Mutating a nanobody against a Bacteroidota phosphoribosylpyrophosphate synthetase

The chemical problem at this site is a mixed surface: acidic side chains and exposed backbone lie beside small hydrophobic residues, with helices nearby. A binder has to cover the greasy parts while leaving the polar groups with partners. Here the target is phosphoribosylpyrophosphate synthetase from Bacteroidota, possibly just one domain of it, and the binder is a nanobody. All structures and binding effects below are computed rather than measured, so they may be mistaken.

Target: MDQKFHYATVTEAISQLKEQGYTLDFNLIENQFKAGEQAFAANEFEIVDLYRYEGASDPADEAIVYALASASGIKGILVSGYGISTDDASTESLQQLHYKYQQSQQR

Starting nanobody: QVQLQESGGGLVQPGGSLRLSCAASGDISNASILGWYRQSPGKQRELVATILRSGRTYHVYSVKGRFTISRENAKNAWYLQMNSLKPEDTGVYYCHAEWSVFSSSWGQGTQVTVSS

In silico complex, binder last:
């Protein structure tokens, strides 16, 4: 049984990730993951896991919960699609993280 | 469950070098985070160094310039080269790997003792 977790709700995914040490709640702004007063360059992180949630009536309303970690041990969560809008520069950074994650899953 | 085993620890004089190895029973090429930690007597386990899937590394300030983490995916192994060892580097060294949030492993530890 594969435990690549597709939790029933975004809230449950966040709760489970926080239990595993992914405790910072990130926004992605100007190529930085920001949590309160802390800011970290996005290129210092990797996606460790992600979980996709489709809208009930429109799959284009997809939400993604990202578990993110840096080499220095900073761990946090980013949720996209639930009112978190990224600027153009941050959009490219998130796309690069997605690309790298997808490649790691294919090989 | 992927199993991890450290080797390369031992007794060394100050200024000496050791190379720790972590051997994994499974594929490490897609591990998100590989790391080395240490625990000195009476202290909590602390991060020493990490290497991400991307190749990006981090070394804690107290070992920067003296220790170097590296990985060899083809051998399912990663390493900690420890140069210019000091008595304060004494402790049990553990390797750690994280493939996903809920899929990680620790080694059992190897003793490093730096003493004249």
């Amino acid at each position: 049984m594969d435990q690549k977790f597709h939790y029933a709700t975004v809230t449950e995914a966040i709760s489970q990730l926080k239990e595993q040490g992914y405790t910072l709640d990130f926004n992605l702004i100007e190529n930085q993951f920001k949590a309160g007063e802390q800011a970290f360059a996005a290129n210092e992180f990797e996606i460790v896991d992600l979980y996709r949630y489709e809208g009930a009536s429109d799959p284009a309303d997809e939400a993604i919960v990202y578990a993110l970690a840096s080499a220095s041990g900073i761990k946090g969560i980013l949720v996209s699609g639930y009112g978190i809008s990224t600027d153009d520069a941050s959009t490219e950074s998130l796309q690069q993280l997605h690309y790298k994650y997808q490649q790691s899953q294919q090989r | 469950q992927v199993q991890l085993q450290e080797s390369g620890g031992g007794l060394v004089q100050p200024g000496g070098s050791l190379r720790l190895s972590c051997a994994a029973s499974g594929d490490i090429s897609n591990a998100s985070i590989l790391g080395w930690y240490r625990q000195s007597p009476g202290k909590q386990r602390e991060l020493v160094a990490t290497i991400l899937r991307s190749g990006r590394t981090y070394h804690v300030y107290s070992v920067k310039g003296r220790f170097t983490i590296s990985r060899e995916n083809a051998k399912n192994a990663w390493y900690l080269q420890m140069n210019s060892l000091k008595p304060e580097d004494t402790g049990v060294y553990y390797c750690h790997a994280e493939w996903s949030v809920f899929s990680s492993s620790w080694g059992q530890g190897t003793q490093v003792t730096v003493s004249s």

Numbering runs sequentially along each chain, with no antibody scheme. Every mutation is in the binder, and each mutant is compared with the template, meaning the best design so far.

First is S100→G in CDR3. Predicted verdict: a gain. Serine only grazes target V48 and D49, as does glycine, and binder E98 loses its hydrogen bond to target Y22. The contacts don't explain the gain, though glycine may let the loop bend more comfortably. G100 enters the template.

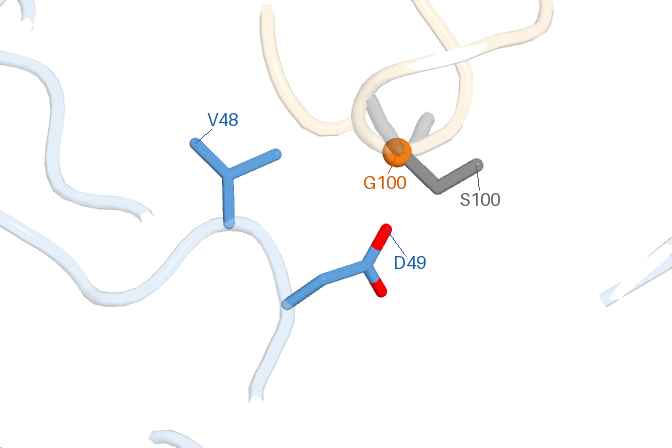
S100→G beside target V48 and D49, with the old side chain gray, the new one orange and target residues blue. The close-ups each come from a single predicted structure, whose polar contacts are dashed; the text counts only contacts that most of the models share.

Incorporating V101→K is predicted to reduce affinity sharply. This CDR3 valine nestles against target L17, Q20, Y22 and D49, and its backbone hydrogen-bonds to D49. Lysine gives all that up and rests on target Y51 instead. A long, charged chain probably can't settle into this partly hydrophobic spot.

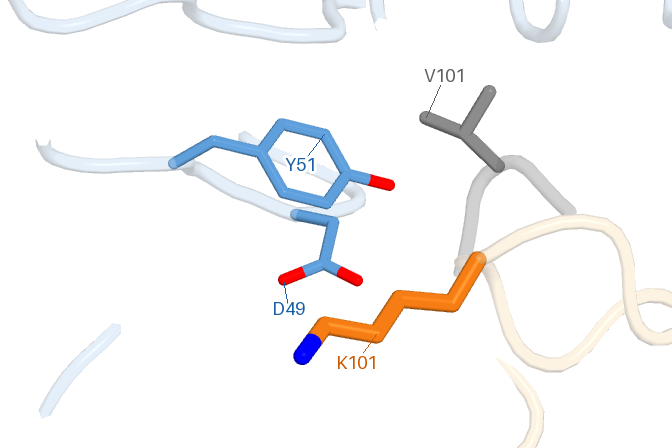
V101→K with target D49 and Y51, the old binder overlaid on the new pose.

With N30→G, the template is expected to be roughly matched as a binder. In the template, this CDR1 asparagine just brushes target S104, and glycine makes no lasting contact, so there seems little to lose. The template stays.

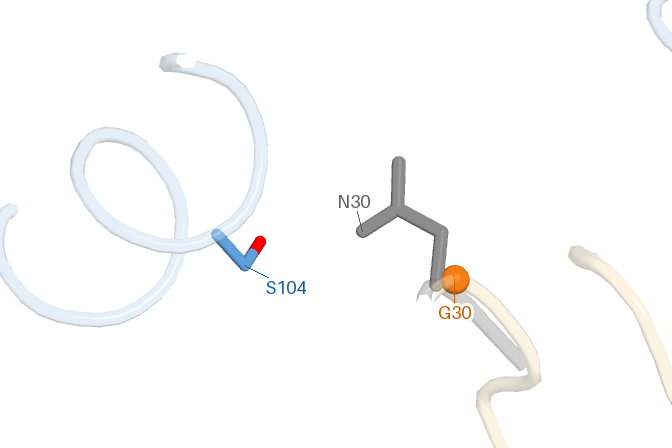
N30→G near target S104.

For this binder, Y58→H is modelled as binding-neutral. Histidine lies against target A71 and S72 just as the CDR2 tyrosine does, suggesting that one flat ring can stand in for another. Binder S29 also picks up a hydrogen bond to target R107, but tyrosine is retained.

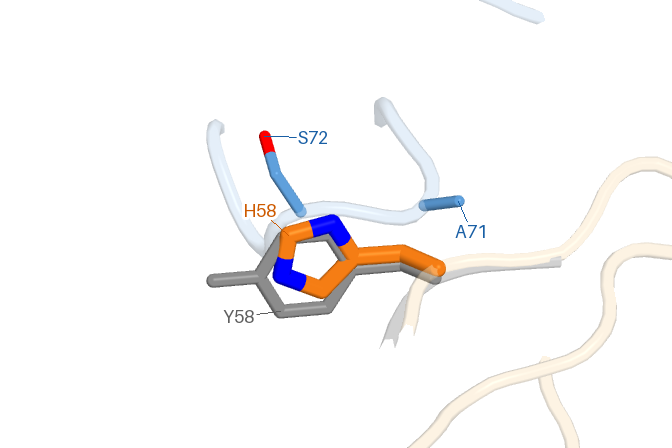
Y58→H with target A71 and S72.

Mutant S32→P is predicted to preserve affinity. Both residues sit against target V48, so this CDR1 position apparently accepts a compact side chain without a hydroxyl. Extra contacts elsewhere, including a salt bridge from binder R53 to target E46, bring no net benefit, and serine stays.

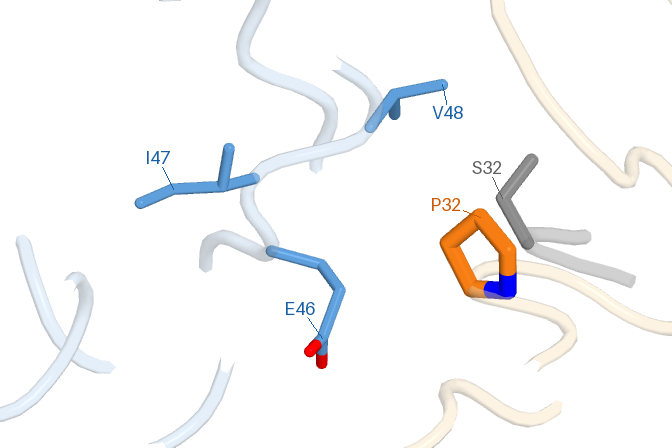
S32→P with target E46, I47 and V48.

Y58→K is computed to be very unfavorable for binding. Lysine still reaches target A71 and S72, so the list of partners doesn't explain the drop. A flexible, charged chain may simply cover this loop less well than a ring.

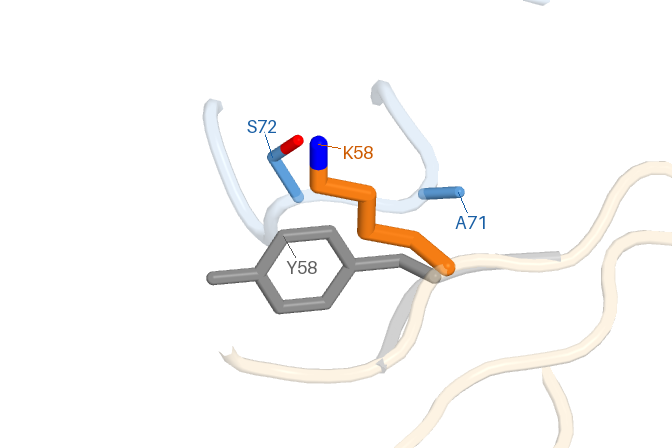
Y58→K with target A71 and S72.

Next is V101→Y. Predicted verdict: a large loss. Tyrosine keeps valine's contacts, adds target Y7 and Y51, and hydrogen-bonds to Y7. On paper that looks richer, so the contacts don't account for the result. Taken with the lysine mutant, it suggests that the spot suits something compact.

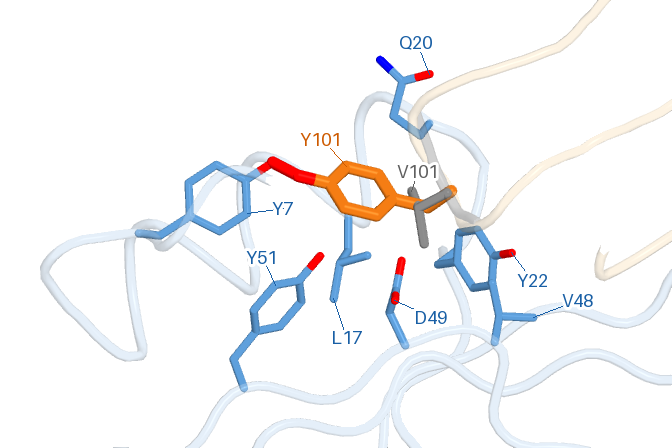
V101→Y among target Y7, L17, Q20, Y22, D49 and Y51.

Incorporating L52→V is expected to reduce affinity. The CDR2 leucine spans target E46, S70 and A71, while valine keeps E46 and A71 but loses S70. It is still hydrophobic, but probably too short to fill the space.

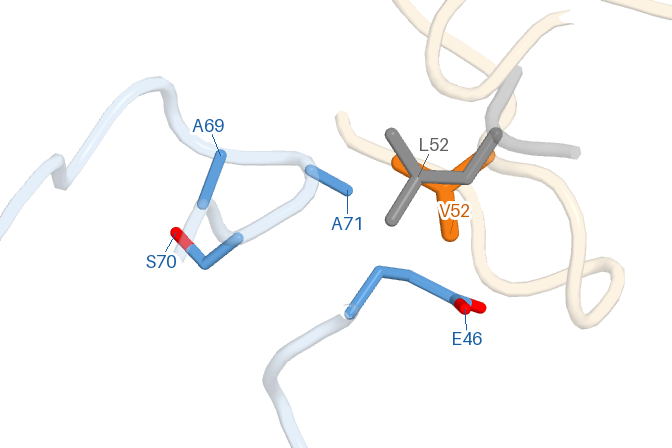
L52→V with target E46, A69, S70 and A71.

If T50→L goes ahead, the template is predicted to remain by far the better binder. This CDR2 threonine hydrogen-bonds to the backbone of target A71. The mutant cannot be placed reliably on the target, so its contacts are unknown. Leucine lacks the hydroxyl and is bulkier, and either could matter.

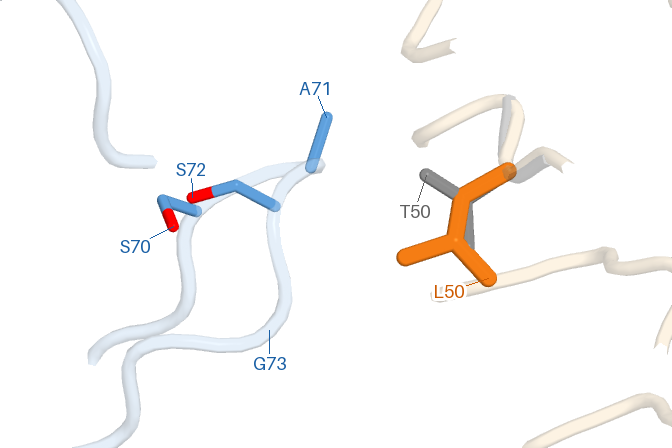
T50→L overlaid on the template's pose, near target S70, A71, S72 and G73.

In the model, R56→H hinders binding. Arginine, in CDR2, hydrogen-bonds to the backbone of target N43 and leans on E44 and A71. Histidine holds on to E44 alone, presumably because it is too short to reach the N43 backbone.

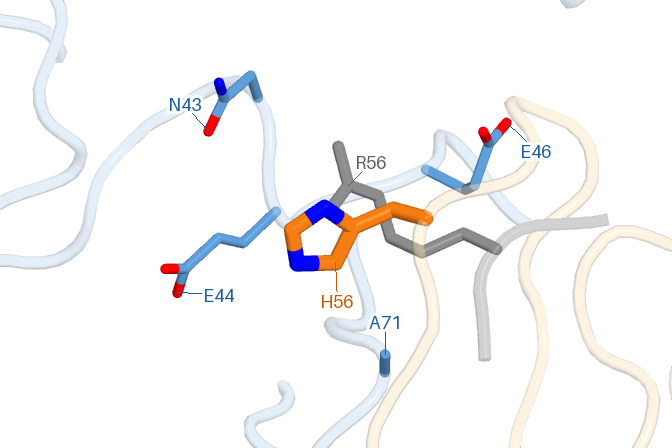
R56→H with target N43, E44, E46 and A71.

Mutant L52→T is predicted to lower affinity. Threonine gains a hydrogen bond to target E46 and still meets A71 but, like valine, misses S70. Binder E98 also loses its salt bridge to target K75. The new polar contact apparently can't replace leucine's reach.

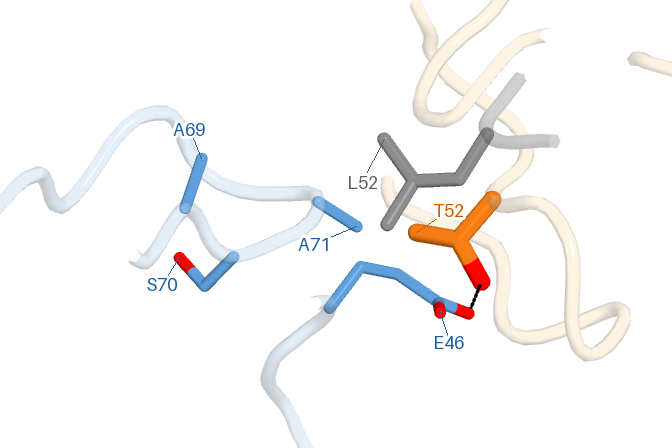
L52→T with target E46, A69, S70 and A71.

S32→W is computed to be unfavorable for binding. Tryptophan extends beyond serine's partner, target V48, to E46 and A69, while the salt bridge between binder E98 and target K75 disappears. Since proline is tolerated, the likely trouble is bulk that disturbs the surrounding fit.

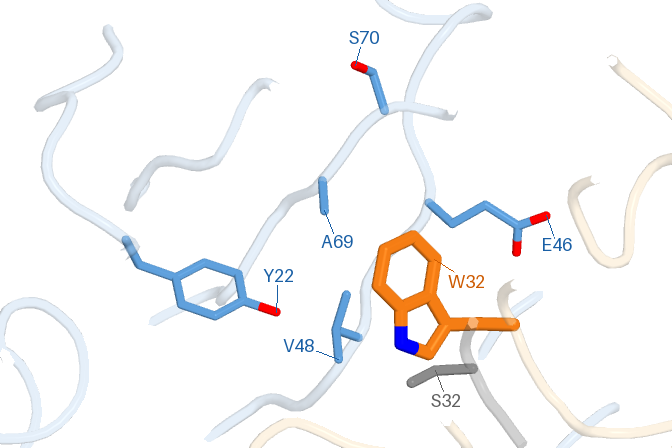
S32→W with target Y22, E46, V48, A69 and S70.

Now N30→D. Predicted verdict: neutral. Aspartate drops asparagine's faint touch on target S104 and finds no stable partner. As with glycine, this points to a position on the fringe of the interface, and asparagine stays.

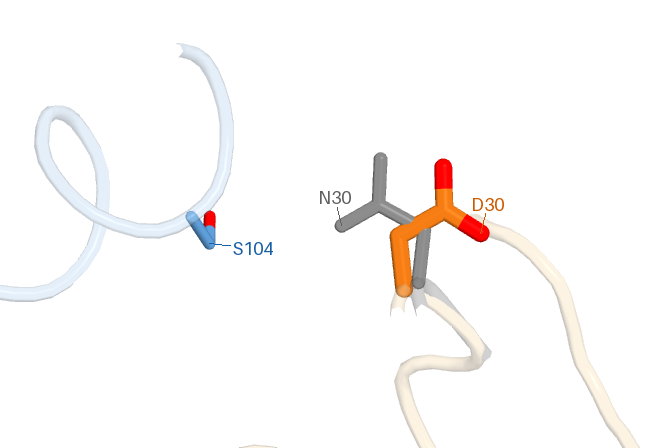
N30→D near target S104.

Incorporating Y58→V is predicted to cut affinity heavily. Valine still touches target A71 and S72, so again the partners alone tell us little. With histidine tolerated and both lysine and valine costly, the simplest inference is that a flat aromatic face matters here.

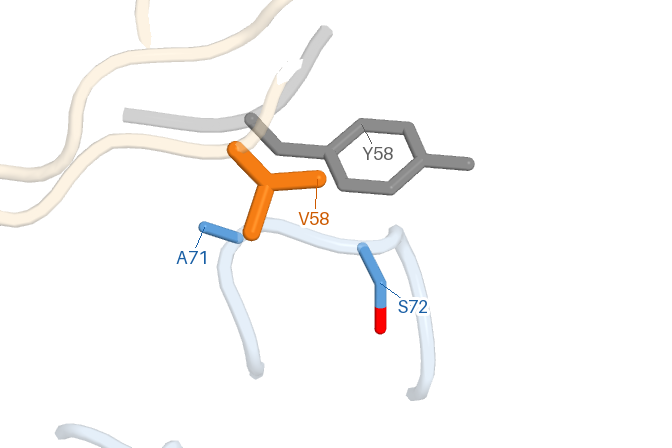
Y58→V with target A71 and S72.

With R56→K, the template is expected to be about equalled. Lysine keeps the hydrogen bond to the target N43 backbone that histidine loses, which supports the need for a long donor. It no longer leans on target E44 and A71, and its charge comes close to the like charge of target K100. Arginine stays.

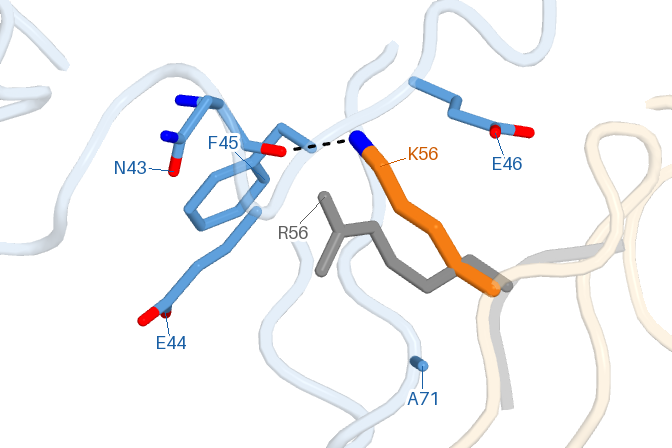
R56→K with target N43, E44, F45, E46 and A71.

For this binder, R53→W is predicted to help binding. In the template, this CDR2 arginine hydrogen-bonds to the backbone of target I47 and rests against S104. Tryptophan gives up that bond but lies across target Q103 and S104, while its own backbone hydrogen-bonds to target E46. The broad ring plausibly covers this stretch of helix better. W53 joins G100 in the template.

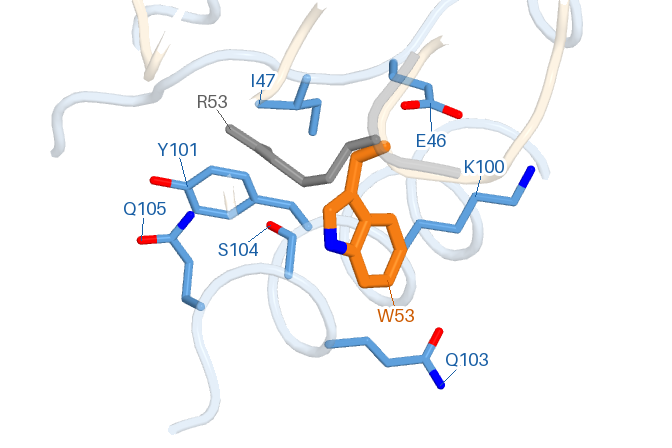
R53→W with target E46, I47, K100, Q103 and S104.

Mutant S103→R is modelled as affinity-preserving. Neither serine nor arginine at this CDR3 position makes a persistent contact with the target, so the added charge seems to have nothing to act on. It is not carried forward.

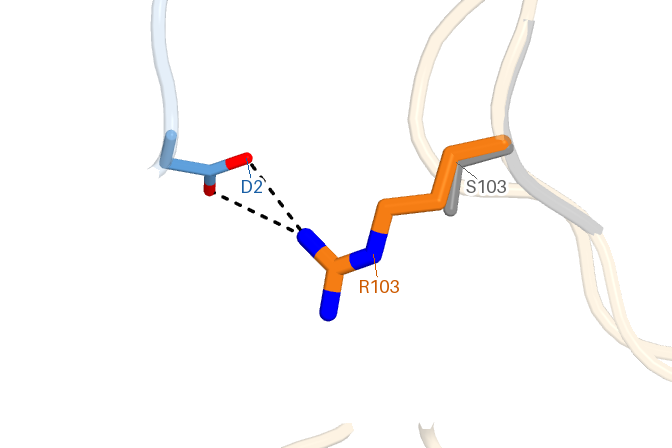
S103→R with target D2.

L52→R is computed to be strongly unfavorable for binding. The mutant yields no trustworthy pose to set against leucine's fit on target E46, S70 and A71. Pairing arginine with E46 might sound attractive, but the substitutions here together suggest a space that needs leucine's size and nonpolar character.

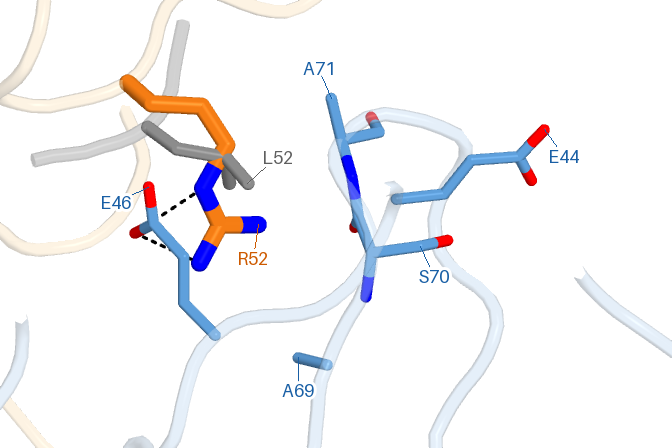
L52→R with target E44, E46, A69, S70 and A71.

R56→K comes up again, now on the template carrying W53. Predicted verdict: neutral. Lysine keeps both the hydrogen bond to the target N43 backbone and the contact with E44, and again sits near target K100. The two long, basic residues look about interchangeable, and arginine remains.

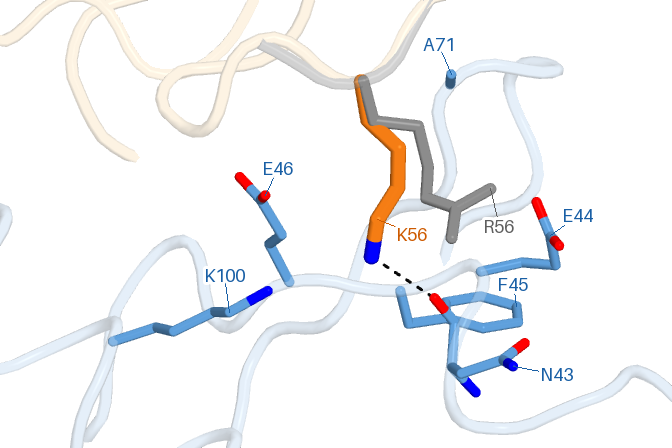
R56→K with target N43, E44, E46, A71 and K100.

The best design overall is the starting nanobody with R53→W + S100→G. It is predicted to bind far better than the start, and its interface is modelled with confidence.

Final nanobody: QVQLQESGGGLVQPGGSLRLSCAASGDISNASILGWYRQSPGKQRELVATILWSGRTYHVYSVKGRFTISRENAKNAWYLQMNSLKPEDTGVYYCHAEWGVFSSSWGQGTQVTVSS

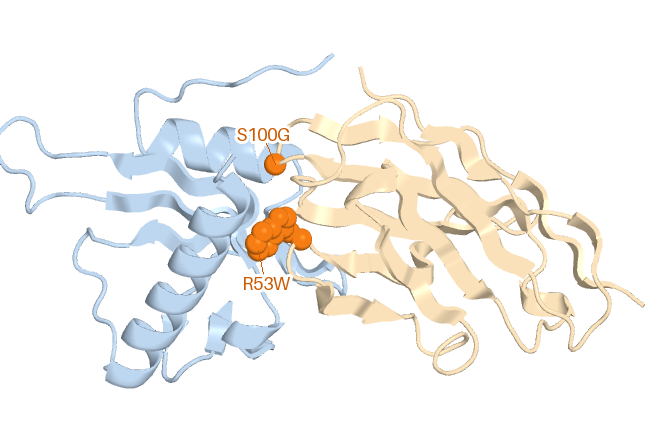
The final complex, with the target pale blue, the binder pale orange and the side chains that differ from the start as orange spheres.

So what does this target want? In the binder's CDR2, the predictions favor threonine at 50 to hydrogen-bond to the target A71 backbone, leucine at 52 to span target E46, S70 and A71, and tryptophan at 53 against the helix at target Q103 and S104. They also favor a long, basic donor at binder 56 for the target N43 backbone, and an aromatic ring at binder 58 over target A71 and S72.

In CDR3, they favor glycine at binder 100 and a compact valine at 101 against target L17, Q20 and Y22. Binder S54 hydrogen-bonds to target E46, binder E98 pairs with target K75, and binder F102 lies against target F5, Q16, L17 and Q20, though none of these is tested by mutation. Binder positions 30 and 103 tolerate the changes tried.

On the binder, the predictions argue against bulk at 32, leucine at 50, shorter or charged residues at 52, histidine at 56, losing the ring at 58, and large side chains at 101. Fit appears to matter more here than simply touching more of the target.